Designing a minibinder for a Pilibacter termitis protein

The target was the polymerase nucleotidyl transferase domain-containing protein from Pilibacter termitis.

Target sequence: MVYTIEEIKEKVKPIAKKYHVKEMYLFGSYARGTATDSSDLDFVVVGNLKRMIPISIDLQETFHLENDVLSEEQMNTMSSPIGRKIKEDFEREKVIVYEE

Starting binder: MSKEEAREFLKKLIEEAREEIKENGEISEESFEKYRDALKEILDFWVKNGFEKSAFDSAFELFEELLNGVGDEELFELKKILKKRYLKVKKNQ

Computed backbone of the complex, before any changes:
């Protein structure tokens, strides 16, 4: 089953509040509308560099999907070819899913 | 290795990483491999022994220290290591 953007917004809200996240963005296949049942969830968080792993774990328990959580700081400092691709995709695709 | 010995070993690695970043501004590739392999070994030991989530506190501390000293591919690798082991501990309960 593929989550809707509205379902994602509702389910991330308590997690974002718990970790005092300022903003949370979705990107990747879910943001593009091309997700399948096995697609990963890809997120960027603003304001909480130290809690990326706890946030990712709570998201895994909530959605039962693989996910990756990047901080805004990571997104701004990535310089490898893979990192630059991720940054470009994020800027093109991002959908805000939480704002405090 | 005992639970206490594992914690003490991670504590030493945290101090070592902190000093390396202080002196050099970054973690060398050789040191990263050492920290990564040690982290994997200790976490695998804890998974085998059924340790609770609180055992990951020191692993998170090491991760936080390394955030300032490794590149993005190394950071992705460390995130994967931590998450995989945490999920295994949760499944064992």
């Amino acid at each position: 089953m593929v989550y809707t953007i509205e379902e994602i917004k509702e389910k991330v809200k308590p997690i974002a509040k718990k970790y005092h996240v300022k903003e949370m963005y979705l990107f990747g296949s879910y943001a593009r509308g091309t997700a399948t049942d096995s697609s990963d969830l890809d997120f960027v968080v603003v304001g909480n560099l130290k809690r990326m792993i706890p946030i990712s774990i709570d998201l895994q328990e909530t959605f039962h999907l693989e996910n990756d959580v990047l901080s805004e700081e990571q997104m701004n400092t990535m310089s490898s070819p893979i990192g630059r691709k991720i940054k470009e995709d994020f800027e093109r695709e991002k959908v805000i899913v939480y704002e405090e | 290795m005992s639970k206490e010995e594992a914690r003490e070993f991670l504590k030493k690695l945290i101090e070592e990483a902190r000093e390396e970043i202080k002196e050099n501004g970054e973690i060398s590739e050789e040191s990263f491999e050492k920290y990564r392999d040690a982290l994997k070994e200790i976490l695998d030991f804890w998974v085998k022994n059924g340790f609770e989530k609180s055992a990951f506190d020191s692993a998170f501390e090491l991760f936080e220290e390394l955030l300032n000293g490794v590149g993005d591919e190394e950071l992705f690798e460390l995130k994967k290591i931590l998450k995989k082991r945490y999920l295994k501990v949760k499944k064992n309960q």

Nothing was measured in a lab: the structures and the effect of every swap were predicted by computer.

Trial 1. Swapping glutamate 73 to proline, in the binder's fourth helix, left expected affinity about the same. The starting design had no reliable placement on the target, whereas Pro73 rested against target Ile82, Gly83 and Ile86. A nonpolar ring suits such a patch, but it brought no clear benefit here, and the swap was dropped.

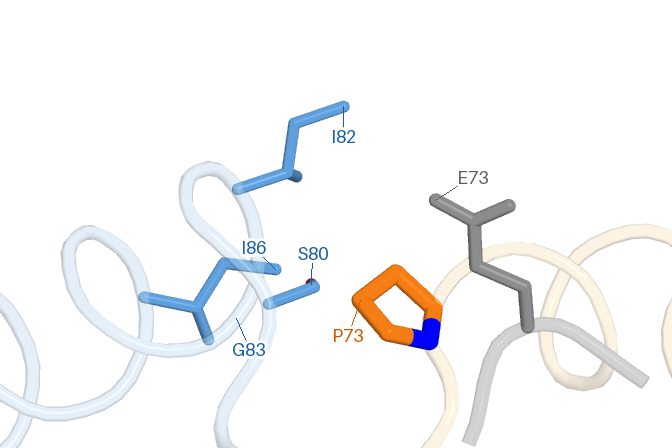
Glutamate 73 to proline, with the old side chain gray, the new one orange, and target Ser80, Ile82, Gly83 and Ile86 blue. Dashes in these pictures mark polar contacts in a single prediction; only those that persist from model to model count as bonds in the text.

Trial 2. Phenylalanine 60 to valine, in the third helix, made no real difference to predicted affinity. The binder could not be placed confidently with either the aromatic ring or the small branched side chain, and the starting design stayed.

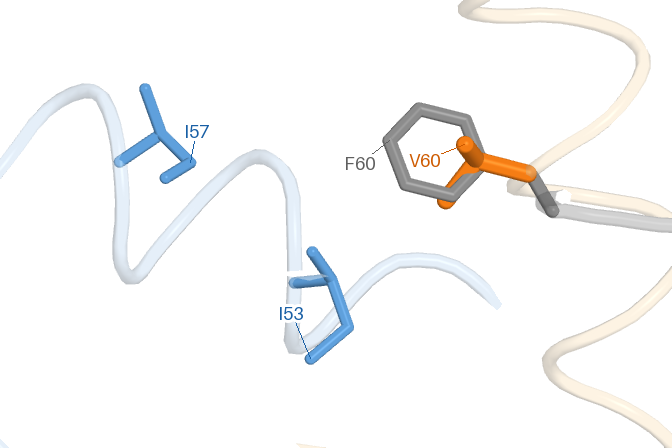
Phenylalanine 60 to valine, beside target Ile53 and Ile57.

Trial 3. Changing lysine 83 to serine in the fourth helix was expected to reduce affinity. The swap removed a long, positively charged side chain, but neither version docked reliably, so contacts could not explain the loss.

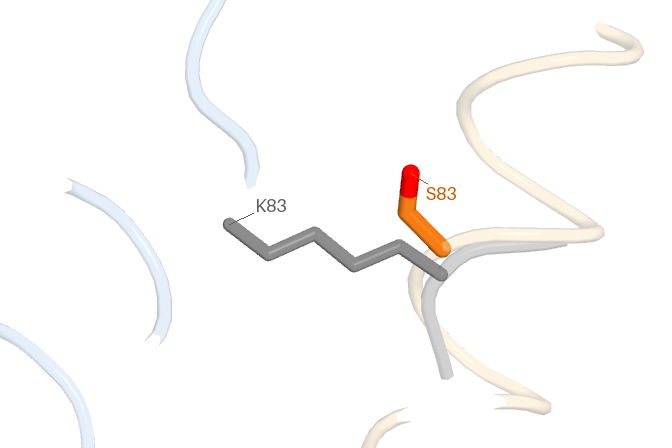
Lysine 83 to serine, with the old binder laid onto the new pose and no target residue close enough to draw.

Trial 4. Aspartate 72 to lysine, in the loop before the fourth helix, was paired with tyrosine 86 to valine within that helix. Together they reduced predicted affinity. With the binder's placement still uncertain, neither the reversed charge nor the missing ring could be singled out.

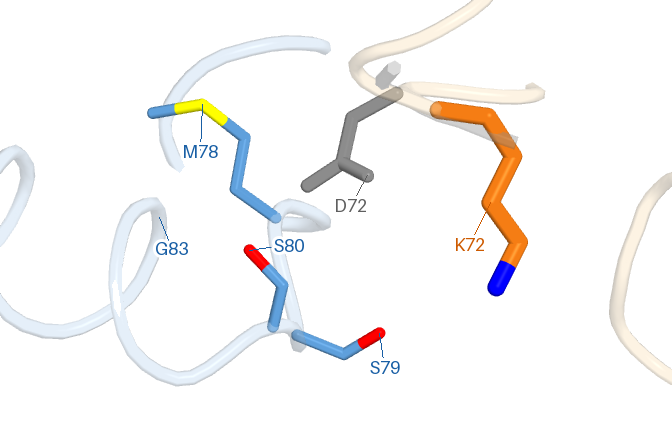
Aspartate 72 to lysine, near target Met78, Ser79, Ser80 and Gly83.

Trial 5. In the second helix, alanine 38 to glutamate was expected to enhance affinity, and this became the best design so far. The binder now had a well-defined position, yet Glu38 made no consistent contact with the target. The benefit may have come indirectly, through the binder's own fold.

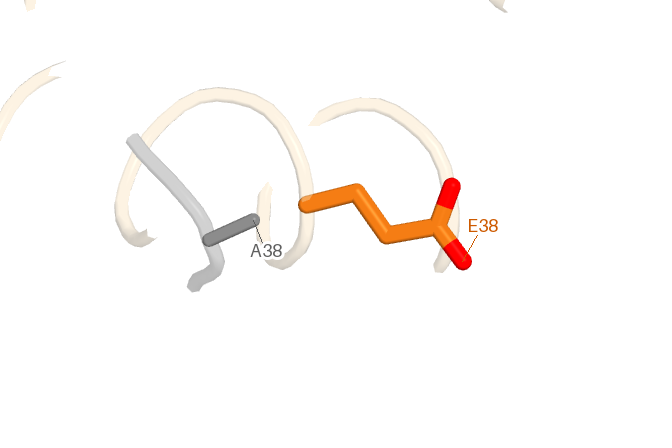
Alanine 38 to glutamate, with no target residue near enough to show.

Trial 6. Predicted affinity fell when the fourth helix took the swap of phenylalanine 76 to histidine. Phe76 had nestled against target Leu70 and Ile86, while the histidine version no longer docked convincingly. A smaller, more polar ring was probably a poor partner for those greasy side chains.

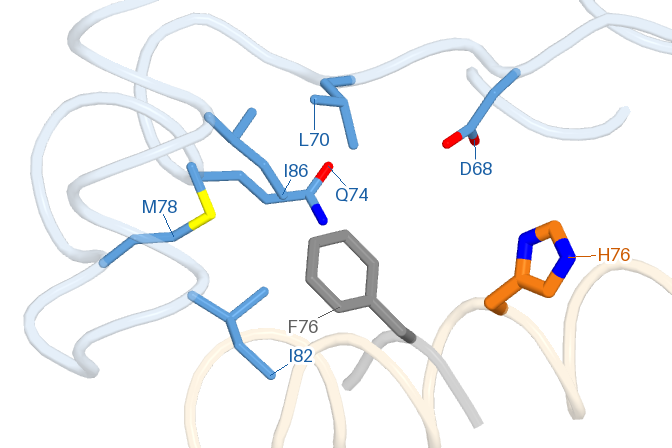
Phenylalanine 76 to histidine, among target residues including Asp68, Leu70, Met78 and Ile86.

Trial 7. Lysine 83 to asparagine was expected to reduce affinity sharply. Lys83 had lain along target Ile53, Ser56 and Ile57, hydrogen bonding to Ser56, Gln60 and the backbone of Asn67. With asparagine, the binder's placement became uncertain. Lysine offers a long nonpolar stem and a charged tip, and a short, neutral amide could probably replace neither.

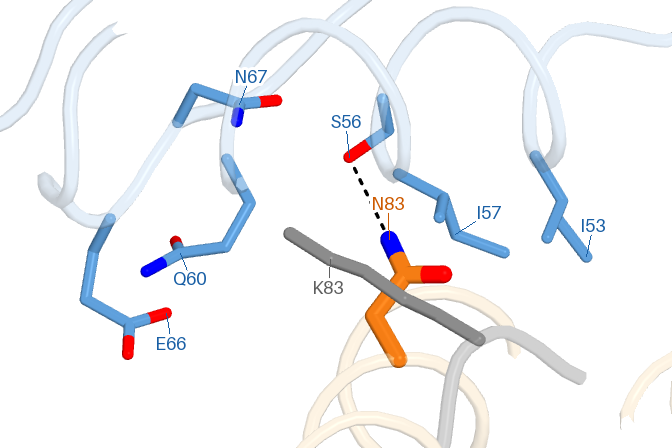
Lysine 83 to asparagine, with target Ile53, Ser56, Ile57, Gln60, Glu66 and Asn67.

Trial 8. Phenylalanine 60 to isoleucine and glutamate 73 to proline, made together, enhanced predicted affinity, and both were kept. Binder Glu73 had only grazed target Ile82, but Pro73 settled against Met78, Ile82, Gly83 and Ile86, a plausible home for a nonpolar ring. Phe60 had touched target Ile53 and Pro54, and Ile60 stayed on Ile53. The binder also shifted, bringing its Gly25 and Glu26 onto target Ser79 and Ser80 while giving up some contacts elsewhere. Proline alone had made no difference in the starting design, so credit could not go to either swap individually.

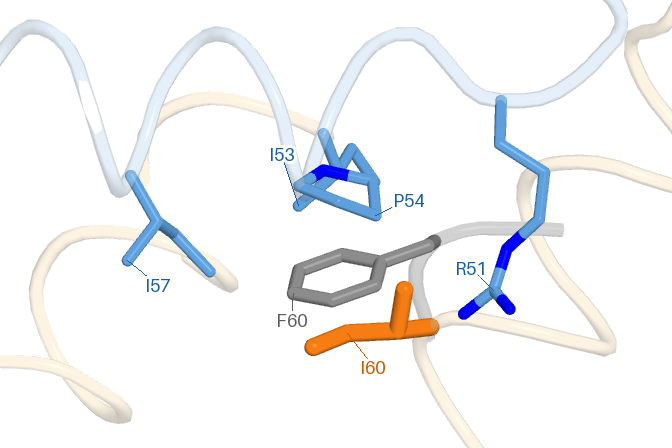
Phenylalanine 60 to isoleucine, with the old binder laid onto the new pose beside target Arg51, Ile53, Pro54 and Ile57.

Trial 9. Expected affinity held about steady with asparagine 68 to serine, in the loop after the third helix. Both small polar side chains merely brushed target Lys50, suggesting that little depended on that contact. Asn68 stayed.

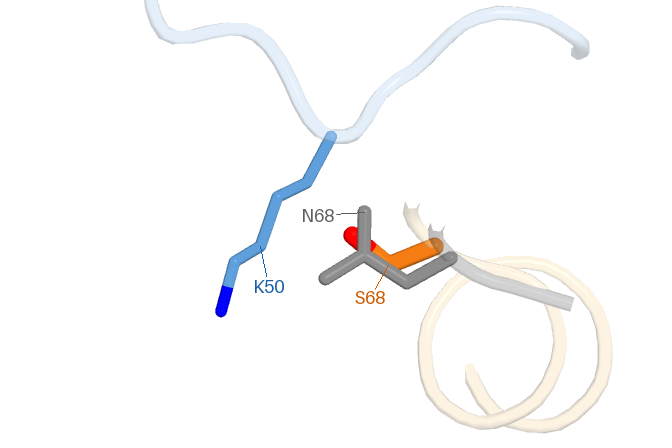
Asparagine 68 to serine, next to target Lys50.

Trial 10. Shortening glutamate 64 to aspartate, in the third helix, was expected to enhance affinity, and the swap was carried forward. Both acids lay against target Arg51, Met52 and Ile53 and hydrogen bonded to the backbone of the latter two. Asp64 also touched target Lys50, and the backbone of binder Val70 gained a hydrogen bond to target Gln74. The shorter side chain may have held the same backbone while drawing the proteins closer.

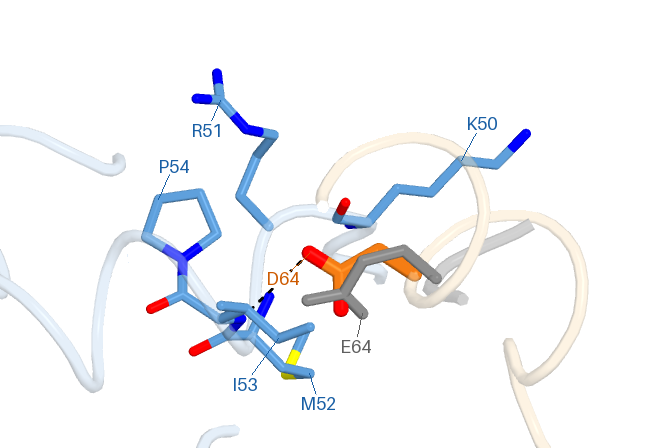
Glutamate 64 to aspartate, against the target stretch from Lys50 to Pro54.

Trial 11. Leucine 87 to phenylalanine, in the fourth helix, enhanced expected affinity and joined the best design so far. Leu87 had leaned on target Gln60 and Glu61, and the larger ring reached Ile57 as well, probably burying more nonpolar surface. Along the same helix, binder Lys79 gained a salt bridge with target Asp68, while binder Lys80 lost one with Asp40. Phe76 traded target Leu70 and Met78 for Asp68.

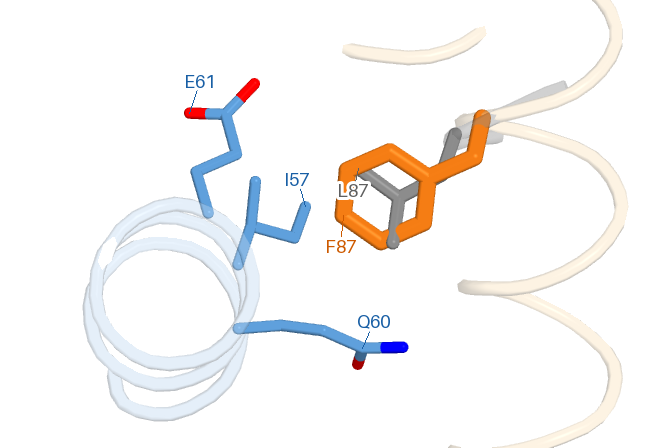
Leucine 87 to phenylalanine, with target Ile57, Gln60 and Glu61.

Trial 12. Combining phenylalanine 76 to isoleucine with lysine 80 to tyrosine, both in the fourth helix, was expected to reduce affinity greatly. Phe76 had rested on target Asp40, Asn67 and Asp68, and Lys80 on target Glu66, but the variant found no dependable placement. Losing the flat ring, losing a positive charge beside acidic residues, or both could have been responsible.

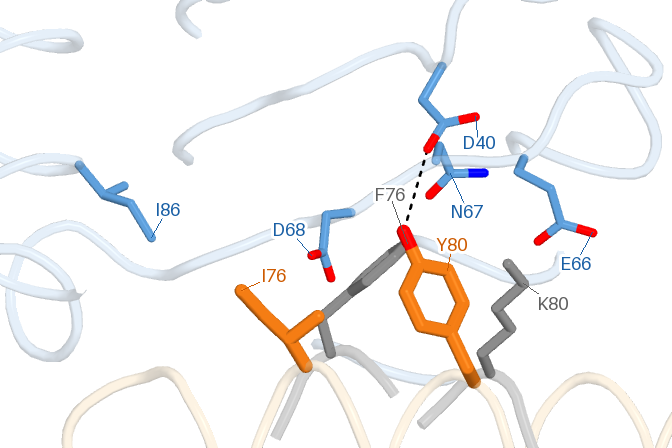
Phenylalanine 76 to isoleucine and lysine 80 to tyrosine, with target Asp40, Glu66, Asn67, Asp68 and Ile86.

Trial 13. Glycine 69 to glutamine, in the loop between the third and fourth helices, brought a large drop in predicted affinity. Gly69 had skimmed target Glu73, Gln74 and Thr77, while Gln69 brushed only Thr77. Farther off, binder Gly25 lost its hydrogen bond to target Ser79, Glu26 left target Ser80, and Phe76 moved from target Asp68 to Leu70. Glycine permits backbone angles that other residues resist, so the loop may have needed it to seat the binder.

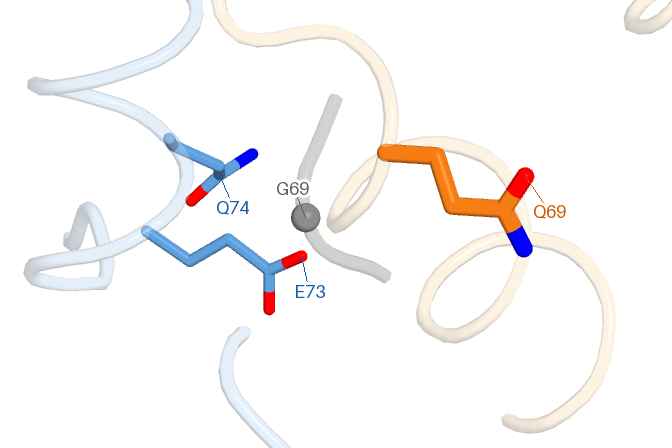
Glycine 69 to glutamine, near target Glu73 and Gln74.

Trial 14. Swapping glycine 69 to valine was expected to reduce affinity steeply. Valine made only glancing contact with target Thr77, and the backbone of binder Gly71 lost its hydrogen bond to that residue. The same contacts with target Ser79 and Ser80 disappeared again. Similar losses from a polar and a nonpolar side chain pointed toward loop shape as the cause.

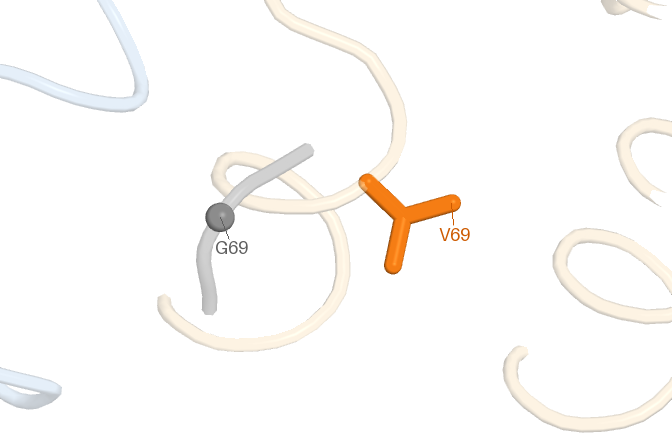
Glycine 69 to valine, with the old binder overlaid on the new pose and no target residue within drawing range.

Trial 15. Near the end of the fourth helix, lysine 90 to asparagine reduced predicted affinity. Lys90 had formed a salt bridge with target Glu61, whereas Asn90 had no lasting partner on the target. It presumably lacked both the charge and the reach.

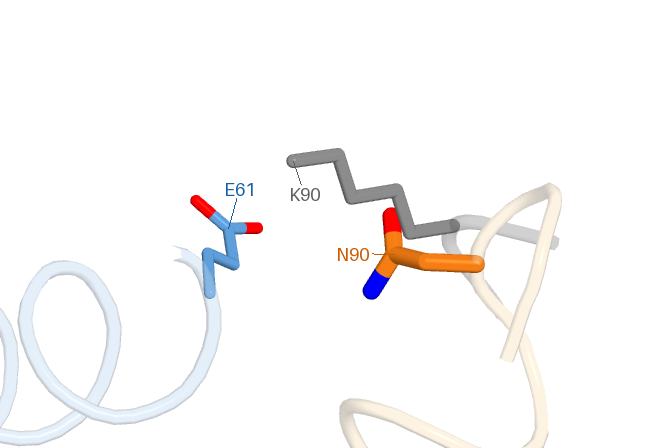
Lysine 90 to asparagine, beside target Glu61.

Trial 16. The loop swaps asparagine 68 to serine and glycine 69 to glutamine were together expected to reduce affinity by a wide margin. The light contacts at position 68 moved from target Leu49 and Lys50 to Ser71, Glu73 and Gln74. The Gln69 backbone hydrogen bonded to target Thr77, but contacts with Ser79, Ser80 and Asp68 were lost. Glutamine alone had done similar damage, making it the likely cause.

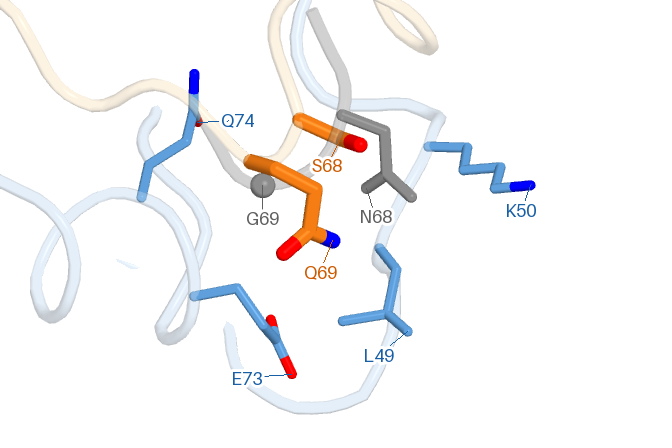
Asparagine 68 to serine and glycine 69 to glutamine, with target Leu49, Lys50, Glu73 and Gln74.

Trial 17. Proline 73 to tryptophan, at the start of the fourth helix, cut predicted affinity severely. Tryptophan kept target Met78, Ile82 and Ile86, lost Gly83, and reached Asp68 and Leu70. Meanwhile, binder Gly25, Asp64 and Phe76 lost contacts with target Ser79, Lys50 and Asp68, respectively. Although the bulky ring touched more of the target, it may have pushed the rest of the interface out of register.

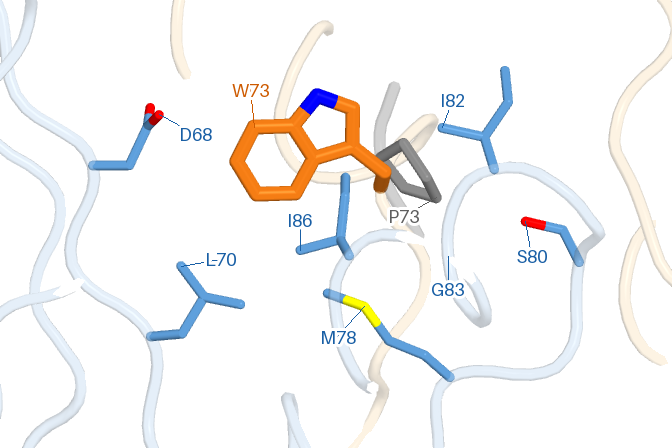
Proline 73 to tryptophan, among target residues including Asp68, Leu70, Met78, Ile82 and Ile86.

Trial 18. Isoleucine 14 to alanine in the first helix, together with asparagine 49 to glutamate in the second, was expected to enhance affinity, and both were kept. Neither position consistently touched the target before or after. Elsewhere, binder Glu61 and Glu65 gained contact with target Arg51, and Glu65 with Lys50, while some other third-helix contacts were lost. Bringing acids to that basic loop may have helped, but the contacts did not reveal how the swaps caused this or which mattered.

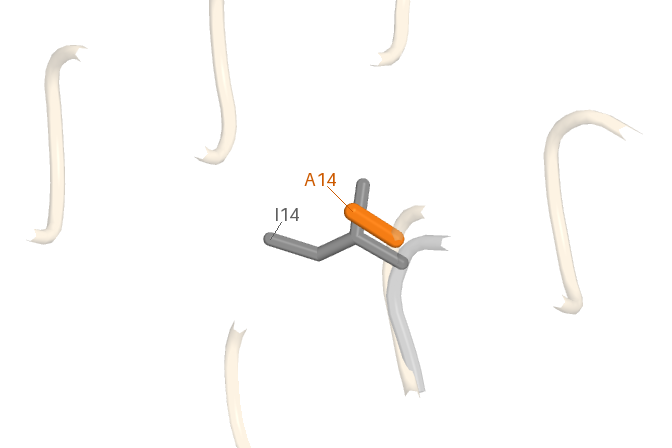
Isoleucine 14 to alanine, with no target residue close enough to appear.

The design from trial 18 was the best overall, with a confidently modelled interface and far better predicted affinity than the start. Its new residues were Ala14, Glu38, Glu49, Ile60, Asp64, Pro73 and Phe87.

Final binder: MSKEEAREFLKKLAEEAREEIKENGEISEESFEKYRDELKEILDFWVKEGFEKSAFDSAIELFDELLNGVGDPELFELKKILKKRYFKVKKNQ

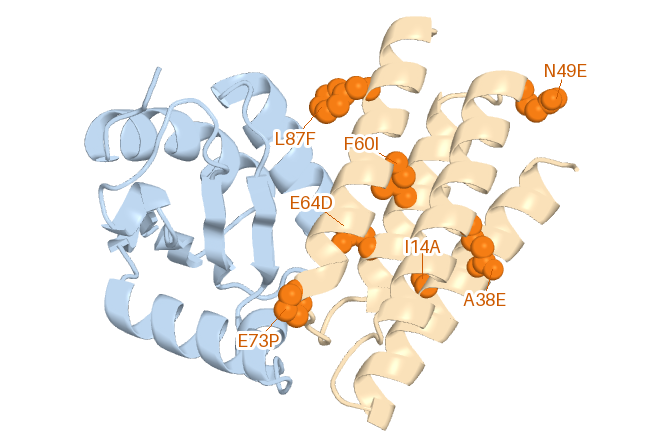
The whole final complex, with the target pale blue, the binder pale orange, and side chains that differ from the start as orange spheres.

Against this target, the predictions favored a fourth helix that mixed rings with long, positive side chains. Compact Pro73 fitted target Ile82, Gly83 and Ile86, Phe76 lay on target Asp40 and Asp68, and Tyr86 and Phe87 covered target Ile57. Binder Lys79, Lys83 and Lys90 paired with target Asp68, Glu66 and Glu61, respectively, and Lys83 supplied hydrogen bonds too.

On the third helix, they favored nonpolar Ile60 against target Ile53, a short acid at position 64 for the backbone of target Met52 and Ile53, and further acids facing target Lys50 and Arg51. Glycine was preferred at position 69, where the neighboring binder backbone hydrogen bonded to target Gln74 and Thr77, while Gly25 and Glu26 in another loop met target Ser79 and Ser80. Swaps away from the interface also improved predicted affinity.

The predictions argued against shortening the binder's Lys83 or Lys90, replacing its Phe76, adding a side chain at position 69, or putting one as bulky as tryptophan at position 73.